Point mutations in a nanobody against an ACB domain-containing protein

The target is an ACB domain-containing protein, or one domain of it: MTDQETEFKRAQEYIQKAPSNGDTSNEDKLKYYAYYKQATEGPATGKRPGVFDLVARYKYDAWAKLGKLSKEEAMAGYVKTLEQSAPEWRKYFEQTTSKL

The starting nanobody, numbered sequentially rather than by an antibody scheme: QVQLVETGGGLVQPGGSLRLSCTASGFTQKLSLMNWVRQAPGKGLEWLSGIIWNGDEKYYADSVKGRFTISRDNAKNTLYLQMNSLQPDDTAVYFCAKLESTLDLNGNDTTEIIWGQGTQVTVSS

This is the structural model for those sequences.
Amino acid sequence: MTDQETEFKRAQEYIQKAPSNGDTSNEDKLKYYAYYKQATEGPATGKRPGVFDLVARYKYDAWAKLGKLSKEEAMAGYVKTLEQSAPEWRKYFEQTTSKL
Amino acid sequence: QVQLVETGGGLVQPGGSLRLSCTASGFTQKLSLMNWVRQAPGKGLEWLSGIIWNGDEKYYADSVKGRFTISRDNAKNTLYLQMNSLQPDDTAVYFCAKLESTLDLNGNDTTEIIWGQGTQVTVSS
Repeated sequence: MTDQETEFKRAQEYIQKAPSNGDTSNEDKLKYYAYYKQATEGPATGKRPGVFDLVARYKYDAWAKLGKLSKEEAMAGYVKTLEQSAPEWRKYFEQTTSKL
Repeated sequence: QVQLVETGGGLVQPGGSLRLSCTASGFTQKLSLMNWVRQAPGKGLEWLSGIIWNGDEKYYADSVKGRFTISRDNAKNTLYLQMNSLQPDDTAVYFCAKLESTLDLNGNDTTEIIWGQGTQVTVSS
């Protein structure tokens, strides 16, 4: 597992487990969704959802805007989005390491 | 709470024009589609037009395409519908409606619809 993949998986764990993630903006929620999809599935495929399926359409558009961004670049984008909102997020994992 | 108020309805002769306004109190930066919908006497609801909150995407029903123009002014929290070449079958109560979505990181996304009270448009000689 690359260092980037490790960072990406830790960022996902932080977002799932850390308190106060309910304050994330819709813009950032879309960024997390899009980078995750690109990192795990690659560029967007399928049909753009209709305008009345508003959530699905916003999610698809956010993913499609990443174009041909590589999986590694998408992992980095995911982590960068987290760093911008929670600059010290890595400290969440440091207590576990220091106990060893 | 978000409230929507339509104005600009009235009586107009065939071929005439009207501009409807919909002013939102508490207008937000949430993911939303702002819409115009009408209900003719004795008929169901007919969706006419929509605009995405950021203003770049506009949608029209075939029945009004080329005659109606949707726009918005974010500084005034106001949605507009410019209606041209009006005919008697355009007579209806016109509503603005906000389709508003909230995303959730755990996949519990929600979508709500908020309606205005409507404004009467009558096209008659």

All structures and effects on binding here are computed, not measured, and may be mistaken.

Design 1. The T110P variant, mutated in the nanobody's CDR3, is predicted to bind worse than the starting sequence, which is our first template. T110 only grazes target V55, and with proline there the nanobody cannot be placed reliably on the target. So small a contact hardly explains the loss, and proline may instead restrict the loop's backbone. We keep T110.

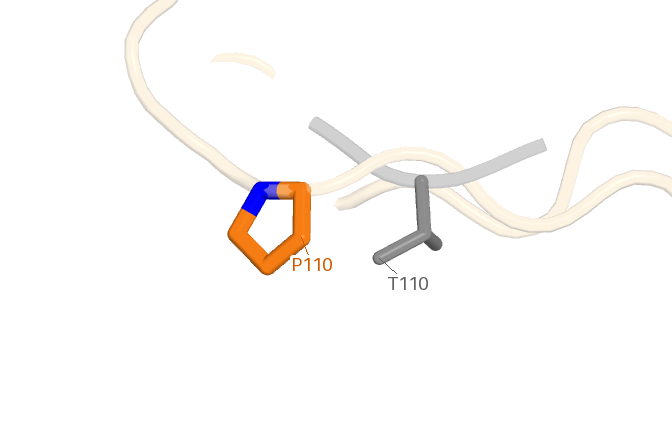
Close-up of T110P, with the old side chain gray and the new one orange; target residues, otherwise blue, are too distant to be drawn. These views use one predicted model apiece and draw its polar contacts as dashes; only those that persist from model to model count as bonds in the text.

Design 2. When L103D is introduced into the template, predicted binding declines sharply. In CDR3, L103 rests against target K29, L30 and V55, while its backbone hydrogen-bonds to target N26 and K29. The aspartate variant has no dependable binding mode. Even with a lysine nearby, burying a carboxylate among these largely nonpolar contacts is probably costly. Leucine stays.

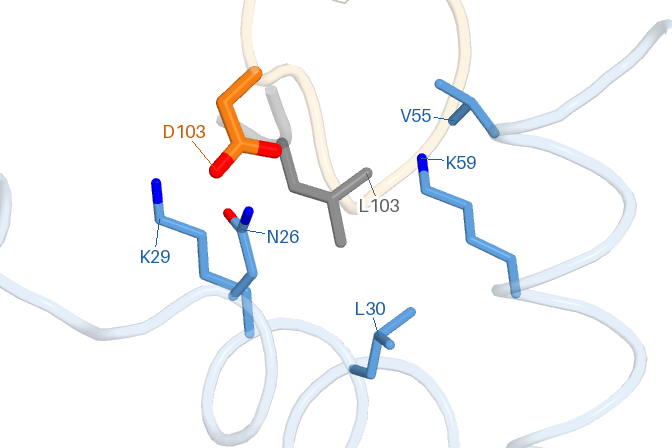
L103D laid onto the template's pose, with target N26, K29, L30, V55 and K59.

Design 3. In our computational screen, L31I is predicted to strengthen binding. Leucine at this CDR1 position touches target N26 and Y58, whereas isoleucine lies against target L54 and Y58. Elsewhere, nanobody I52 gains contacts with target V51 and L54, and nanobody L103 reaches target K59. The two side chains are the same size, so branching closer to the backbone seems to suit this hydrophobic surface. L31I enters the template.

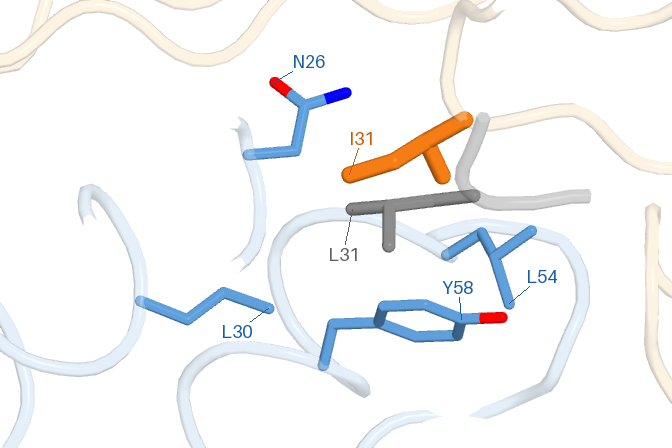
L31I with target N26, L30, L54 and Y58.

Design 4. The Y59P variant's predicted affinity is far lower than the template's. Y59, in CDR2, leans on target V51 and hydrogen-bonds to target R57. Proline keeps only the first contact, and the nanobody shifts: its L33 leaves target V51 and F52, and its L103 no longer packs against target N26. Such widespread changes suggest that proline, which lacks both an aromatic ring and a backbone NH, upsets how the nanobody sits. We discard it.

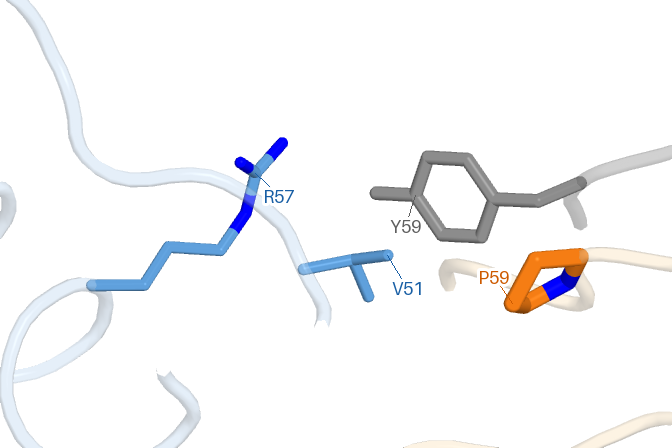
Y59P with target V51 and R57.

Design 5. Taken on its own, I31F appears to disfavor binding in the model. Phenylalanine still meets target Y58, but it trades isoleucine's contact with target L54 for target N26 and L30. The earlier leucine also lacked that L54 contact, so a compact side chain that engages both L54 and Y58 may matter more here than bulk. I31 stays.

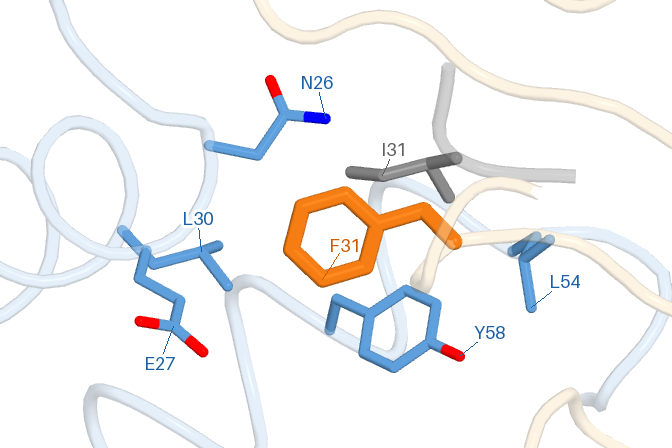
I31F with target N26, E27, L30, L54 and Y58.

Design 6. For the L105F variant, the interface is predicted to be weaker. In the template, this CDR3 leucine sits among target I15, K29 and Y32. Phenylalanine keeps those neighbors and adds target T24, so lost contacts do not explain the result. A rigid, flat ring may simply fit the space less comfortably. We retain L105.

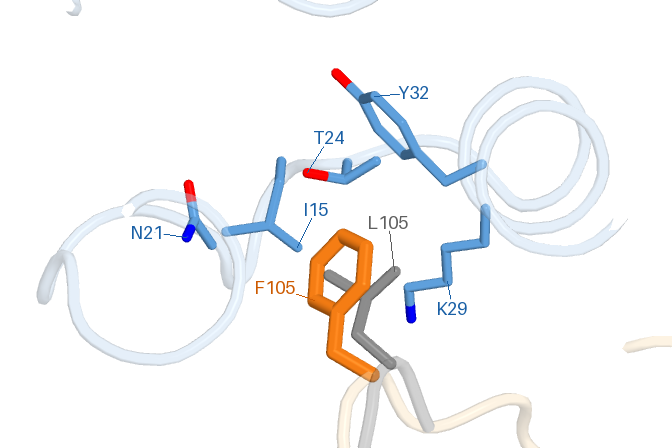
L105F with target I15, N21, T24, K29 and Y32.

Design 7. When N106L is introduced into the template, modelled binding improves. Asparagine at this CDR3 position scarcely reaches target Q16, while leucine settles against it, plausibly using the nonpolar stretch of the glutamine side chain. The backbone of nanobody G107 also gains a hydrogen bond to target K59. These gains apparently outweigh the packing lost between nanobody L103 and target N26, and between nanobody L105 and target I15. N106L is carried forward with L31I.

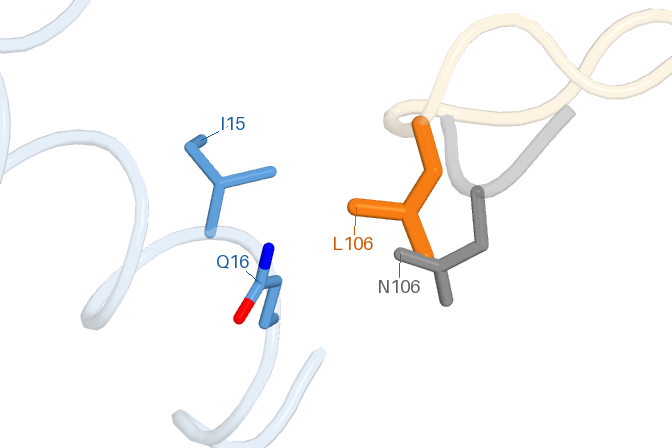
N106L with target I15 and Q16.

Design 8. In the screen, S101R is predicted to weaken binding greatly. The small CDR3 serine lies against target V55, and the arginine variant yields no trustworthy complex. A likely reason is that a long, charged side chain finds too little room beside the valine, which offers nothing to balance its charge. S101 remains.

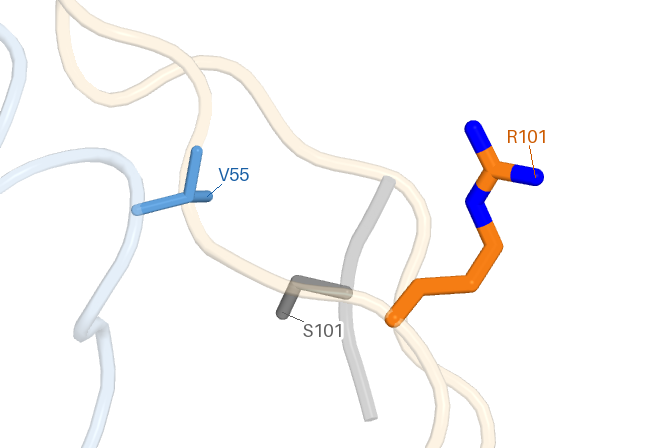
S101R laid onto the template's pose, with target V55.

Design 9. Compared with the template, the L33R variant has much lower computed affinity. L33, in CDR1, nestles against target V51 and F52, and with arginine in its place the nanobody's position becomes uncertain. Both target side chains are hydrophobic, so arginine would presumably have to shed water without gaining a polar partner. We keep the leucine.

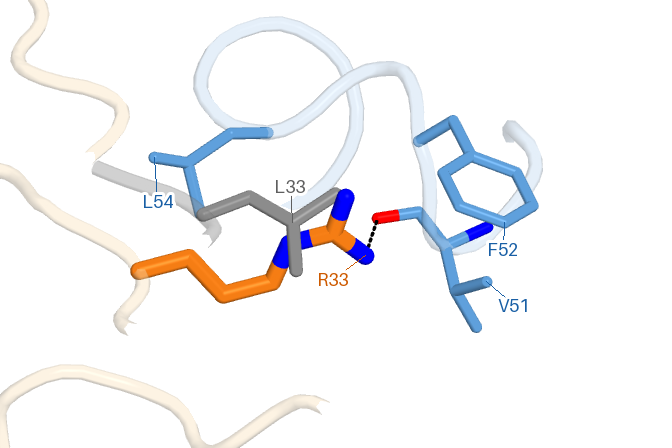
L33R with target V51, F52 and L54.

Design 10. By itself, L99V is predicted to disfavor binding strongly. This CDR3 residue has little direct contact either way: leucine brushes target F52, and valine brushes target L54. However, nanobody L33 loses target F52, and nanobody I52 loses target V51. L99 may therefore support the residues that cover this hydrophobic patch, a job for which valine could be too short. The template is unchanged.

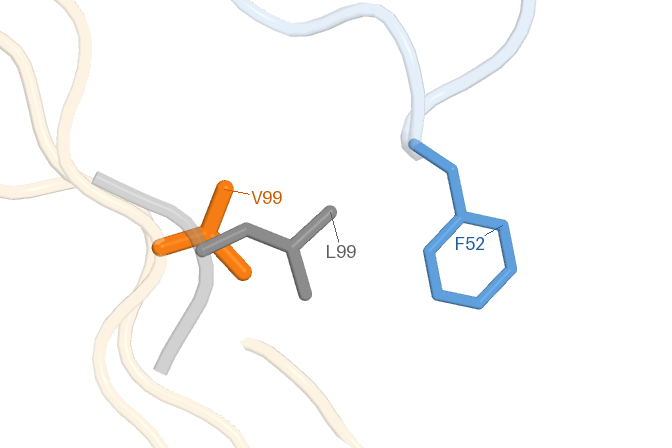
L99V with target F52.

Design 11. The S32N variant is expected to bind far worse. Serine at this CDR1 position lightly touches target L54, and asparagine makes no lasting target contact. The backbone of nanobody Q29 gains a hydrogen bond to target N26, and nanobody L105 regains target I15, but the bond from nanobody G107 to target K59 disappears. This mixed exchange does not clearly account for so large a drop. S32 stays.

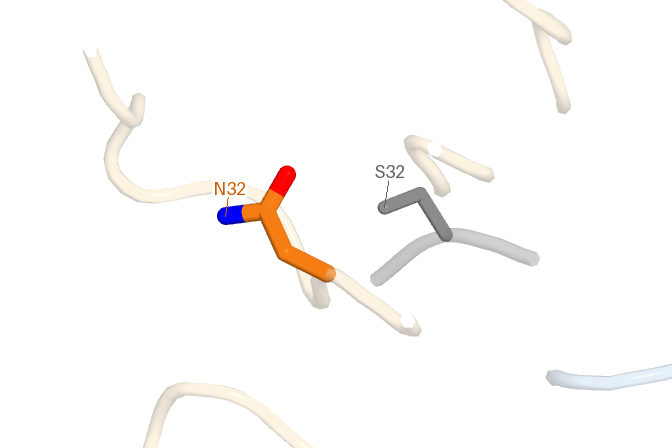
S32N, with no target residue near enough to be drawn.

Design 12. With Y59F in the template, predicted binding holds about steady. Removing the hydroxyl removes the hydrogen bond to target R57, while the ring still covers target V51. That bond thus seems to add little, and the damage from proline in design 4 more likely came from losing the ring or distorting the backbone. With no clear gain, we keep Y59.

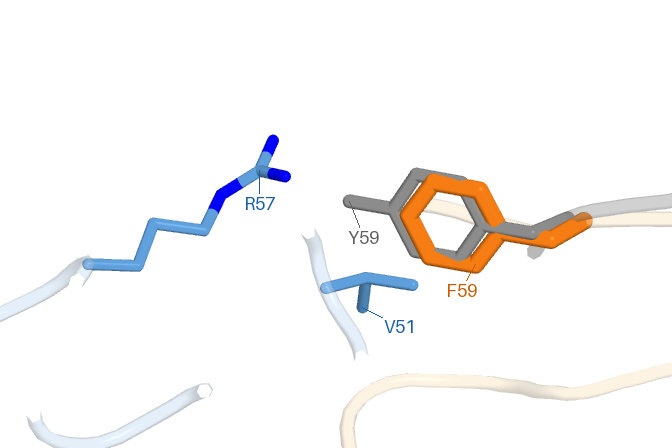
Y59F with target V51 and R57.

Design 13. Our screen predicts that N54D strengthens binding. Neither asparagine nor aspartate at this CDR2 position holds a consistent contact with the target, so contacts do not explain the gain. The added negative charge might be attracted at a distance by basic target residues such as R48 and R57, but that is conjecture. N54D joins L31I and N106L in the template.

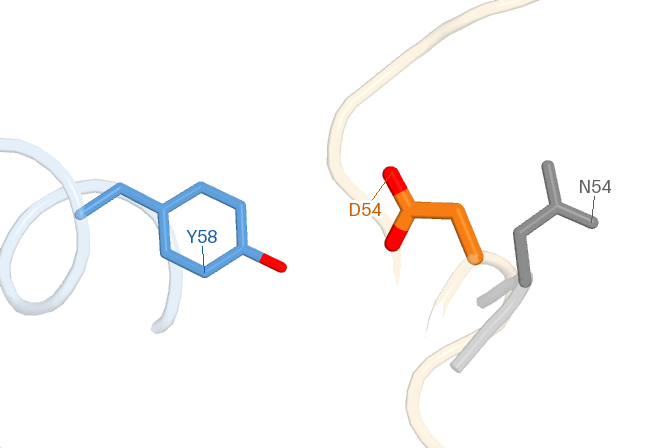
N54D with target Y58.

Design 14. The D109Y variant's modelled affinity is higher than the template's. In CDR3, D109 touches target V55 and forms a salt bridge with target K59. Tyrosine gives up that bridge, but it hydrogen-bonds to target D53 and spreads across target D53, V55, A56 and K59. Nanobody L103 meanwhile loses its contact with target K59. Broad packing combined with a polar anchor appears to be worth more here than the ion pair. D109Y is carried forward.

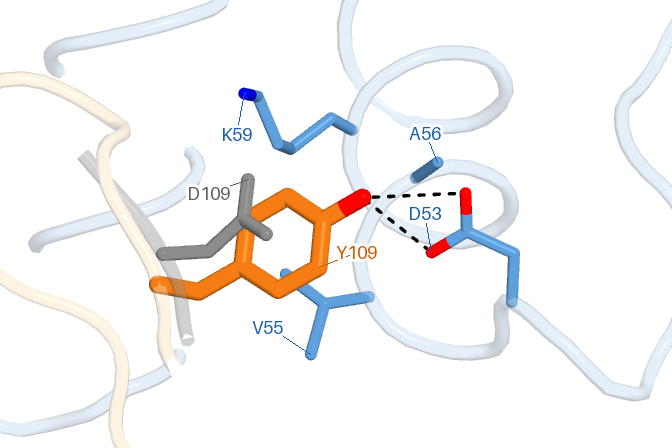
D109Y with target D53, V55, A56 and K59.

Design 15. Taken alone, Q29S appears neutral for predicted binding. Glutamine and serine at this CDR1 position both make only glancing contact with target N26. Shortening a polar side chain that is so little engaged presumably neither removes nor adds anything of value. The template keeps Q29.

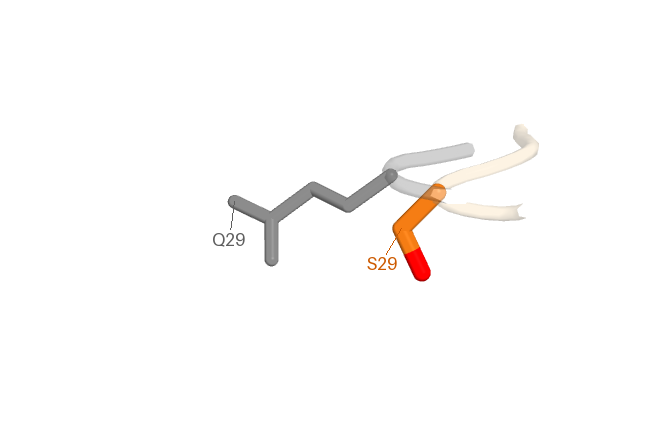
Q29S, with no target residue close enough to be shown.

Design 16. For the S32T variant, the interface is predicted to be about as strong as before. Threonine skims target L54 just as serine does. Set beside design 11, this suggests that the position accepts a small hydroxyl-bearing side chain, even with an extra methyl group, more readily than a longer amide. We leave S32 in place.

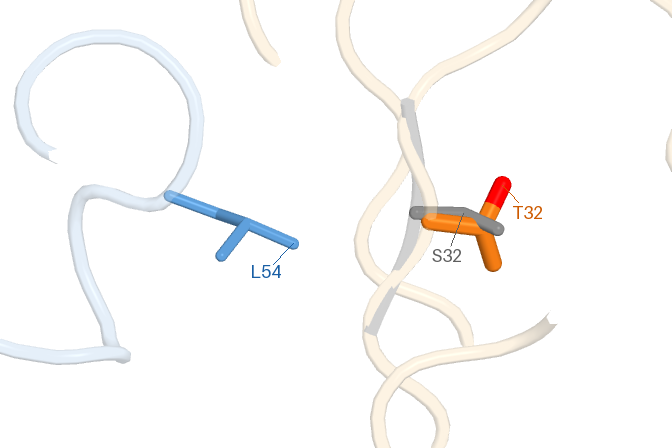
S32T with target L54.

Design 17. When G107Q is introduced, computed binding falls steeply. The backbone of this CDR3 glycine hydrogen-bonds to target K59, whereas glutamine bonds to the backbone of target K29 and touches target Y33. Nanobody E57 gains a salt bridge with target R48, but nanobody I52 loses target V51, and nanobody Y109 stops packing against target D53 and K59. Making room for a side chain seems to rearrange the interface at the expense of better contacts. G107 stays.

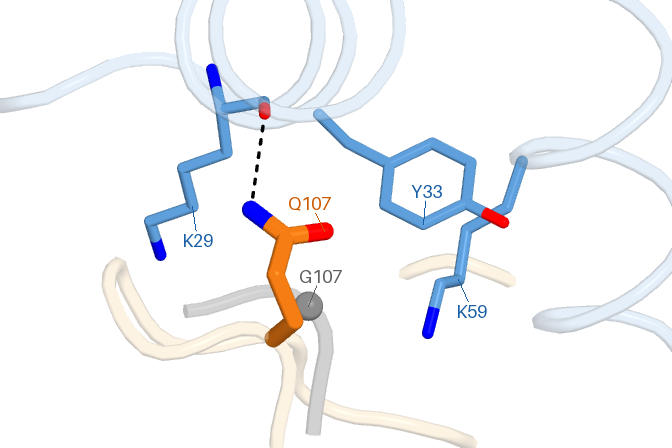
G107Q with target K29, Y33 and K59.

Design 18. In the screen, Y109F is predicted to weaken binding severely. Y109 hydrogen-bonds to target D53 and lies across target D53, V55, A56 and K59, yet no convincing arrangement emerges for the phenylalanine variant. Only the hydroxyl has been removed, which points to its bond with D53 as an important anchor. The same substitution was tolerated in design 12, so each tyrosine has to be judged in its own setting. We keep Y109.

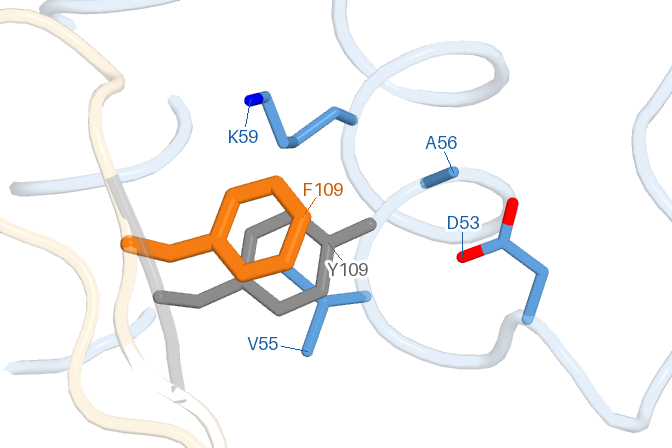
Y109F with target D53, V55, A56 and K59.

Design 19. The predicted affinity of the L103Y variant is far below the template's. L103 now sits against target K29 and L30, with a backbone hydrogen bond to that lysine, and the tyrosine variant cannot be positioned with any certainty. Together with design 2, this suggests a snug site that suits a medium aliphatic side chain better than a charge or a large polar ring. L103 remains.

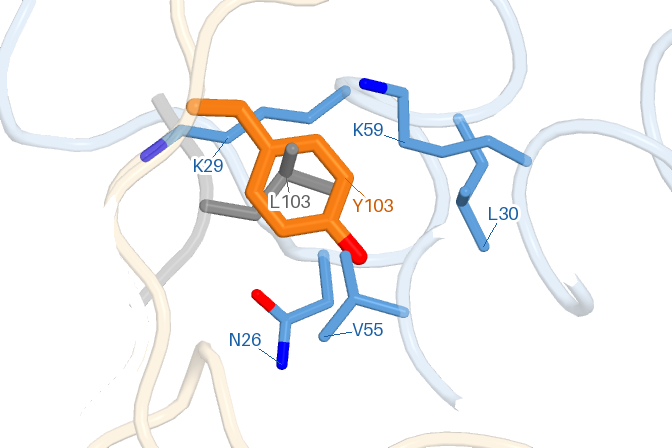
L103Y with target N26, K29, L30, V55 and K59.

The best design overall is L31I+N54D+N106L+D109Y, which has a confidently modelled interface and is predicted to bind far better than the starting nanobody. Its sequence is: QVQLVETGGGLVQPGGSLRLSCTASGFTQKISLMNWVRQAPGKGLEWLSGIIWDGDEKYYADSVKGRFTISRDNAKNTLYLQMNSLQPDDTAVYFCAKLESTLDLLGNYTTEIIWGQGTQVTVSS

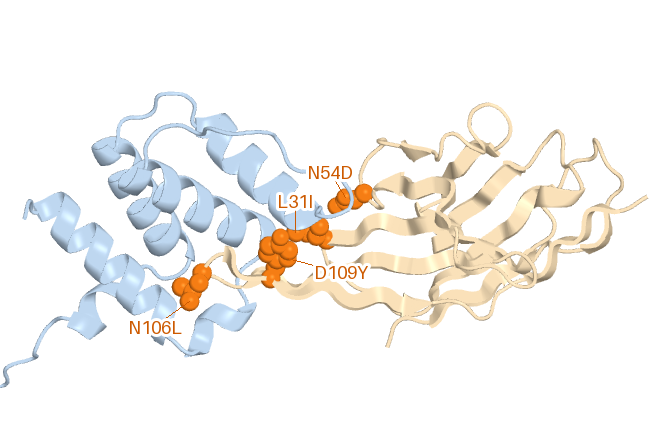
The whole final complex, with the target pale blue, the nanobody pale orange and the side chains that differ from the start as orange spheres.

Against this target, the predictions favor a close hydrophobic fit over target V51, F52 and L54. Nanobody L33, I52, Y59 and framework W47 cover that patch, apparently supported by L99, while nanobody I31 extends the contact across target N26, L54, V55 and Y58. On the nanobody, position 31 does better with isoleucine than with leucine or phenylalanine, and position 59 accepts tyrosine or phenylalanine. Nanobody E57 forms a salt bridge with target R57, and aspartate is favored over asparagine at nanobody position 54 despite lacking a stable partner.

In CDR3, the predictions favor leucine at 103 against target K29 and L30, leucine at 105 among target I15, N21, T24, K29 and Y32, and leucine at 106 against target Q16. They also favor glycine at 107, whose backbone bonds to target K59, and tyrosine at 109, which pairs ring packing with a hydrogen bond to target D53.

The nanobody changes they advise against are charges in place of packing residues (L33R, S101R, L103D), aromatic rings in place of the leucines at 103 and 105, a shorter side chain at 99, larger amides at 32 and 107, proline at 59 or 110, and loss of the hydroxyl at 109.